# Nanobody replacements against an Asp23/Gls24 family protein

The target is an Asp23/Gls24 family envelope stress response protein from Mahella.

Target sequence: MDIVNELGKIRIADEVIARIAGISASQCNGIVGMASKRATDGIVELLGMENVTKGIRVNNKEDQLTIDLYVVIKFGMSIEQTAQAVMDKVRHDMKELTGLEPTTVNVIVEGIEF

Starting nanobody, numbered sequentially along the chain: QVQLQESGGGLVQAGGSLRLSCAASGHTSSIKLTGWFRQAPGKEREFVGAIIWSEDDASYADSVKDRFTISRDNAKNTVYLEMNNLKPEDTAVYYCAANRRRGPVSIFGGGYDYWGQGTQVTVSS

All structures and binding outcomes here are computed, and none has been measured.

Trial 1. With N99A+I107L+F108Q in CDR3, predicted affinity rises sharply. Leu107 keeps isoleucine's packing on target Val109 and backbone hydrogen bond to Glu110, and also reaches Ile112. Gln108 hydrogen-bonds to target Lys37, where phenylalanine had no stable partner, while Ala99 only grazes Phe114. Binder Gly103 loses its backbone bond to Phe114. The added packing and polar pairing plausibly both help, and this variant becomes the template.

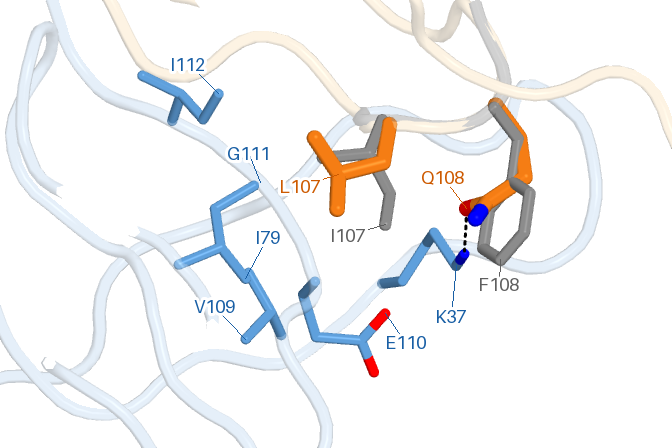
I107L+F108Q near target Lys37, Val109, Glu110 and Ile112, with old side chains gray, new ones orange and target residues blue. The close-ups each come from a single predicted structure, whose polar contacts are dashed; the description keeps to bonds found in a majority of the models.

Trial 2. Predicted affinity falls steeply with R102I+V105I+G110D in CDR3, and no reliable binding pose emerges. In the template, Val105 bonds backbone to backbone with target Ile112 and packs against Phe114, whereas binder Arg102 and Gly110 are peripheral. An extra carbon at 105 may crowd this pairing, but its effect is not isolated.

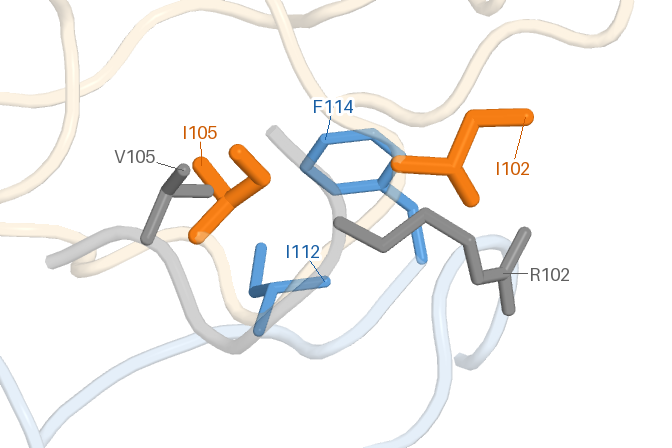
V105I+R102I overlaid on the template's pose, beside target Ile112 and Phe114.

Trial 3. S59I+P104K+L107F makes predicted affinity fall. In CDR2, Ile59 gains packing on target Ile79 and Ile112 but lacks serine's hydrogen bond to the Gly76 backbone. Lys104 forms a salt bridge with target Glu113 while giving up proline's contacts with Val44 and Val72. Phe107 spreads over more of the target, yet framework Phe47 loses target Ile112. The new contacts apparently do not repay those lost.

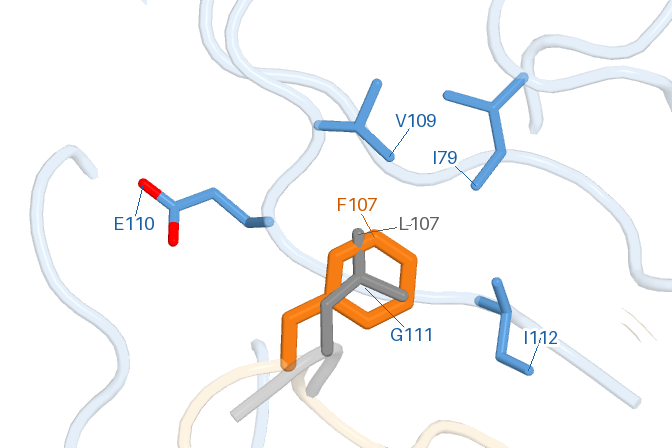
L107F among target Ile79 and Val109 to Ile112.

Trial 4. For K32D+I52Y+G103V, predicted affinity falls far, and the complex cannot be placed with confidence. The template's Lys32 (CDR1) lies against target Phe114, and its Ile52 (CDR2) against both Phe75 and Phe114. A short carboxylate and a bulky phenol may fit these rings poorly, and valine restricts the CDR3 backbone at 103.

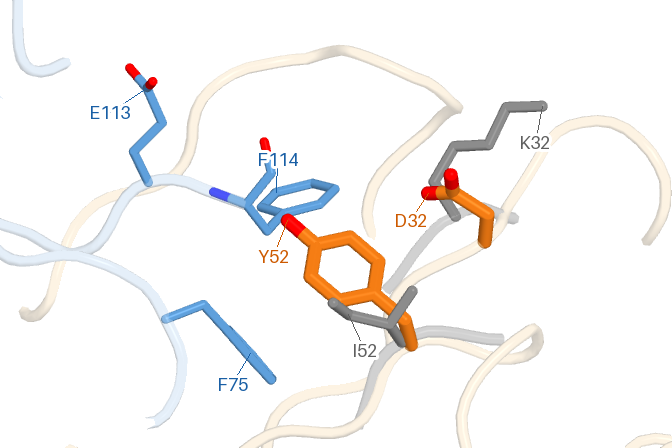
I52Y+K32D on the template's pose, with target Phe75, Glu113 and Phe114.

Trial 5. S106R+L107Y brings a large fall in predicted affinity, with no dependable pose. Both replacements enlarge CDR3 where it follows the target strand: Ser106 skims target Val44 and Gly111, and Leu107 rests on Val109 and Ile112. Arginine may lack room, or tyrosine may bury an unpaired hydroxyl.

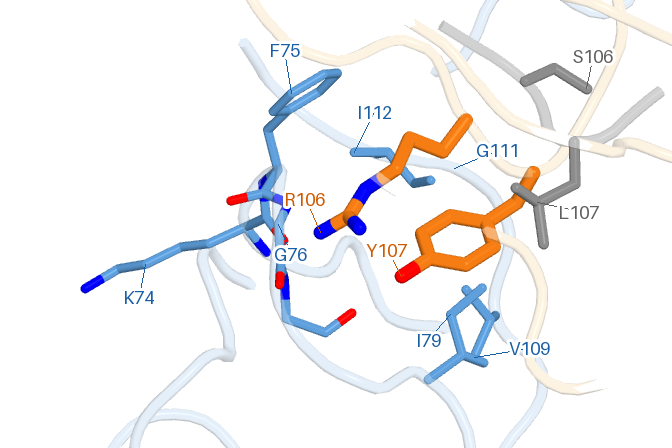
L107Y+S106R superimposed on the template's pose, near target Phe75, Ile79, Val109 and Ile112.

Trial 6. Under I51M+V105Y+L107V, predicted affinity falls heavily and the pose becomes uncertain. Ile51 in CDR2 hardly meets target Phe75, so the CDR3 replacements are likelier causes. Tyrosine adds bulk where Val105 fits against target Phe114, and valine shortens the side chain that reached Val109 and Ile112.

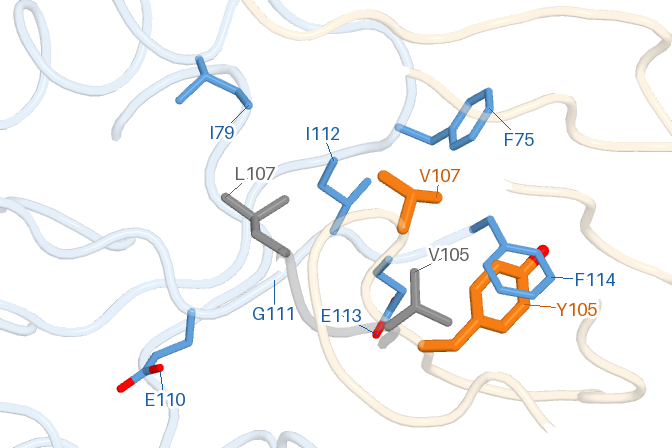
V105Y+L107V placed on the template's pose, along target Glu110 to Phe114.

Trial 7. A large fall in predicted affinity follows D57R+S59I+G111D, and no pose is trustworthy. The template's Asp57 and Ser59 both pack on target Phe75. The variant reverses the charge of the first, removes the hydroxyl of the second and puts an acid in CDR3 near hydrophobic target Ile43. Any of these could contribute.

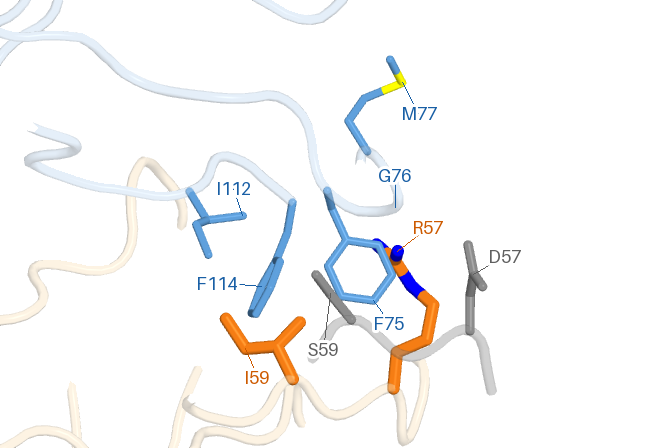
S59I+D57R beside target Phe75, Gly76 and Met77.

Trial 8. With D57E+G103Y+G110F, predicted affinity falls sharply and the docking is unresolved. Glutamate keeps the charge beside target Phe75, but two CDR3 glycines become aromatic. Gly103 lies close to target Ile112 through Phe114 and Gly110 close to Gly42, so the rings may clash or distort the loop.

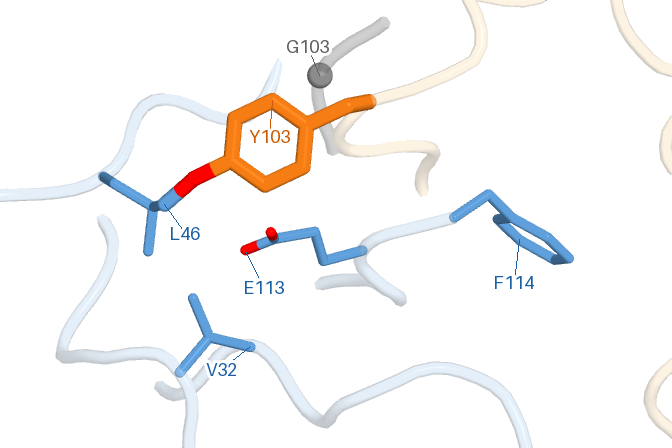
G103Y near target Leu46, Glu113 and Phe114.

Trial 9. R102T+G103R+G111L causes predicted affinity to fall steeply, without a credible pose. All three original CDR3 residues touch the target only lightly, so lost packing explains little. Every replacement of Gly103 so far accompanies a large fall, suggesting that the loop needs glycine's flexibility or small size there.

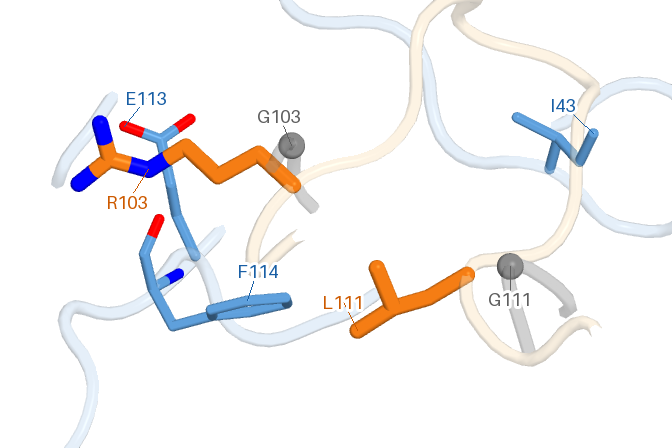
G103R+G111L mapped onto the template's pose, with target Ile43, Glu113 and Phe114.

Trial 10. D56G+P104I makes predicted affinity rise markedly. Ile104 retains proline's packing on target Val44, Leu46 and Val72 and adds Gly111 and Glu113, while binder Gly103 regains its backbone bond to Phe114. A branched hydrophobic side chain seems to suit this patch. Position 56 in CDR2 has no stable contact before or after, though an indirect effect is possible. Both replacements enter the template.

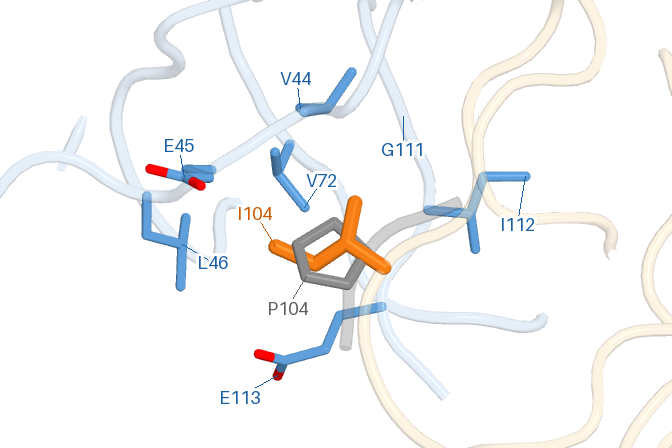
P104I against target Val44, Leu46, Val72, Gly111 and Glu113.

Trial 11. Predicted affinity falls a long way with L33Y+R101L+V105N, leaving no convincing pose. In the template, Leu33 of CDR1 bridges target Phe75 and Phe114, Val105 also packs on Phe114, and Arg101 is marginal. Tyrosine may overfill the space by the rings, and asparagine brings a polar amide to a hydrophobic contact.

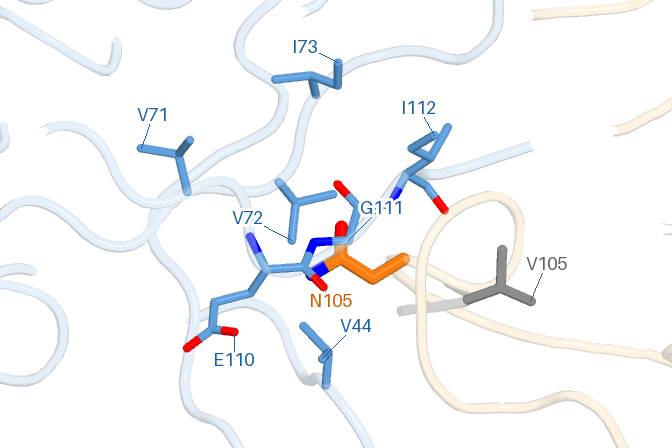
V105N set on the template's pose, near target Val44, Val72 and Ile112.

Trial 12. With S54N+A58T+S106G, predicted affinity rises. In CDR2, position 54 stays clear of the target, and 58 still only brushes target Phe75 and Gly76. Gly106 remains a light contact, but neighboring Leu107 now packs on target Glu110. Glycine may let CDR3 settle closer, although the contacts explain little of the gain. This variant is the new template.

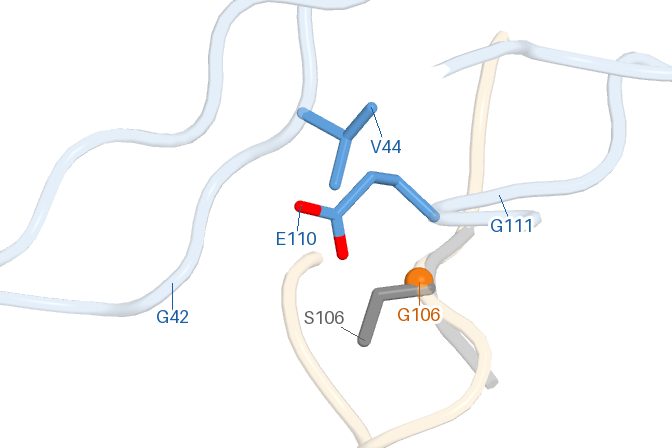
S106G near target Gly42, Val44, Glu110 and Gly111.

Trial 13. L33A+S59V+Q108A produces a large fall in predicted affinity. Ala33 keeps target Phe114 but no longer reaches Phe75. Val59 trades the hydrogen bond to target Gly76 for packing on Ile79 and Ile112, and Ala108 cannot bond to Lys37. Framework Asp62 also loses its bond to target Ser78. The extra packing appears a poor substitute for these polar anchors.

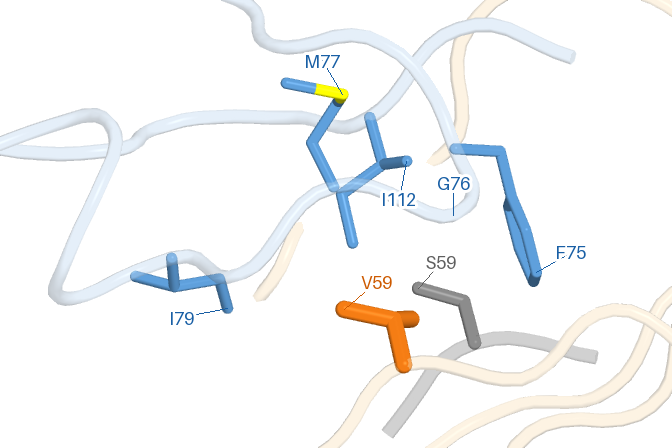
S59V among target Phe75, Gly76, Ile79 and Ile112.

Trial 14. For R101P+I104P+G106S, predicted affinity falls sharply and no pose is reliable. Ile104, which spans target Val44 to Leu46, Val72, Gly111 and Glu113, reverts to proline, and 106 reverts to serine. Earlier templates docked with both original residues, so the new Pro101 may compound the loss by constraining CDR3.

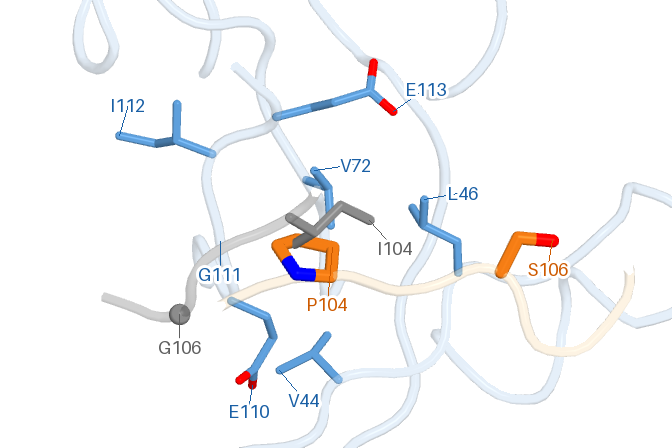
I104P+G106S beside target Val44, Leu46, Val72 and Glu110 to Glu113.

Trial 15. K32M+G110S+G111M leads to a fall in predicted affinity. Ser110 gains a hydrogen bond to the target Gly42 backbone, and Met111 packs on Ile43. However, Met32 largely withdraws from target Phe114, Ile104 loses Glu45, and Leu107 exchanges Glu110 for Ile79. The peripheral gains may come at the cost of the central fit.

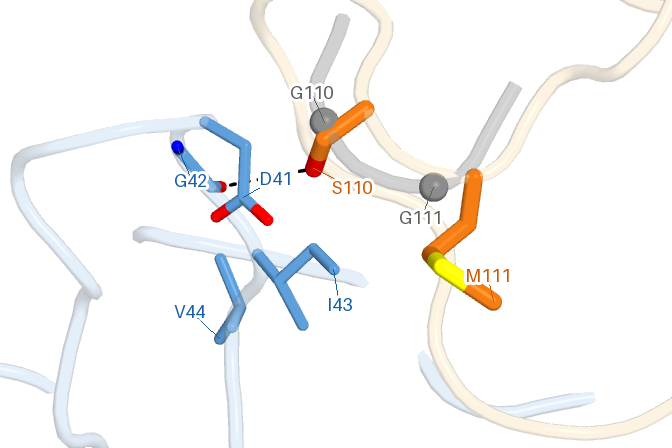
G110S+G111M next to target Asp41 to Val44.

Trial 16. With L33V+I51P+V105I, predicted affinity falls substantially. Ile105 preserves valine's contacts, but the shorter Val33 loses target Phe75, as does binder Ala50, which shifts to Phe114. Pro51 has no stable contact and may disturb the CDR2 strand. Binder Lys32 loses target Phe114 and Asp62 its bond to Ser78, suggesting a wider loosening.

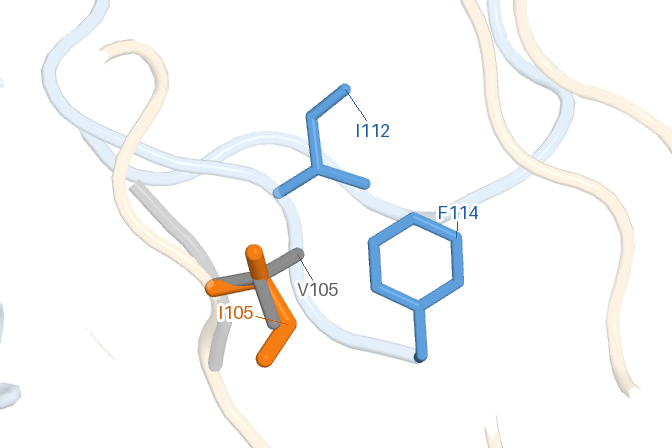
V105I beside target Ile112 and Phe114.

Trial 17. K32R+G111Y gives a steep fall in predicted affinity, with no well-defined pose. Arginine keeps the charge of Lys32 but changes the shape presented to target Phe114, and tyrosine adds a ring where Gly111 just skirts target Ile43. These contacts do not show which matters more.

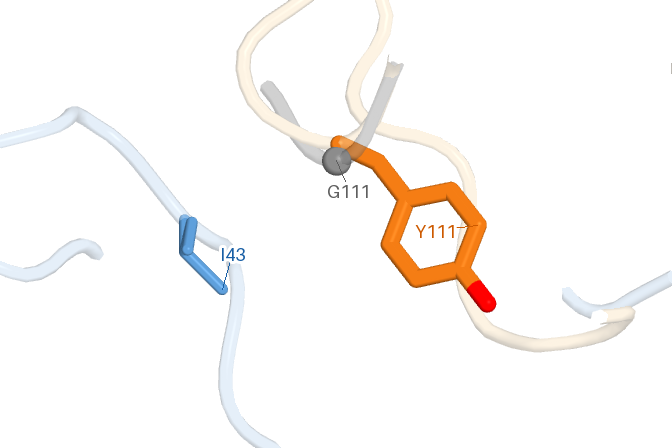
G111Y near target Ile43.

The best design is the template from trial 12, which carries S54N+D56G+A58T+N99A+P104I+S106G+I107L+F108Q. Its predicted affinity is far above that of the starting nanobody, and its interface is modelled with confidence.

Final sequence: QVQLQESGGGLVQAGGSLRLSCAASGHTSSIKLTGWFRQAPGKEREFVGAIIWNEGDTSYADSVKDRFTISRDNAKNTVYLEMNNLKPEDTAVYYCAAARRRGIVGLQGGGYDYWGQGTQVTVSS

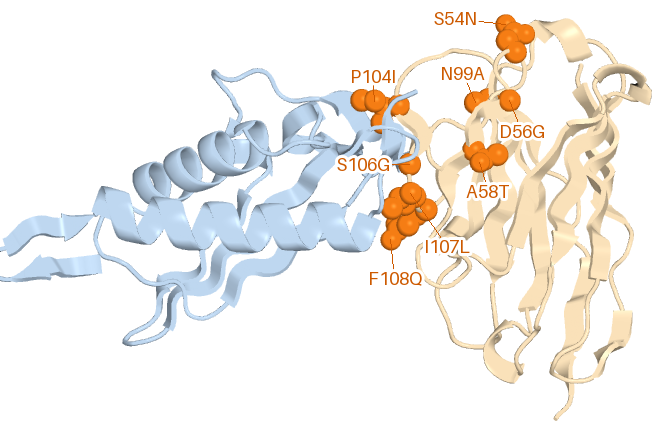
The final complex, with the target pale blue, the binder pale orange and side chains that differ from the start as orange spheres.

The predictions favor a CDR3 that pairs with the target's terminal strand, with backbone bonds from Gly103, Val105 and Leu107 to target Phe114, Ile112 and Glu110. They favor medium aliphatic side chains along it: Ile104 on target Val44, Leu46 and Val72, Val105 on Phe114, and Leu107 on Val109 and Ile112. Binder Leu33 and Ile52 bridge target Phe75 and Phe114, supported by Lys32, Ala50, Asp57 and Arg102, while Phe47 covers target Ile112. Hydrogen-bonding side chains are preferred at binder Ser59, Asp62 and Gln108, facing target Gly76, Ser78 and Lys37 respectively.

Because replacements were always combined, the cautions apply to patterns across trials. The predictions disfavor replacing binder glycines 103, 110 and 111, changing Lys32, Leu33 or Val105, placing aromatic rings at 107, and trading the Ser59 hydrogen bond for hydrophobic bulk.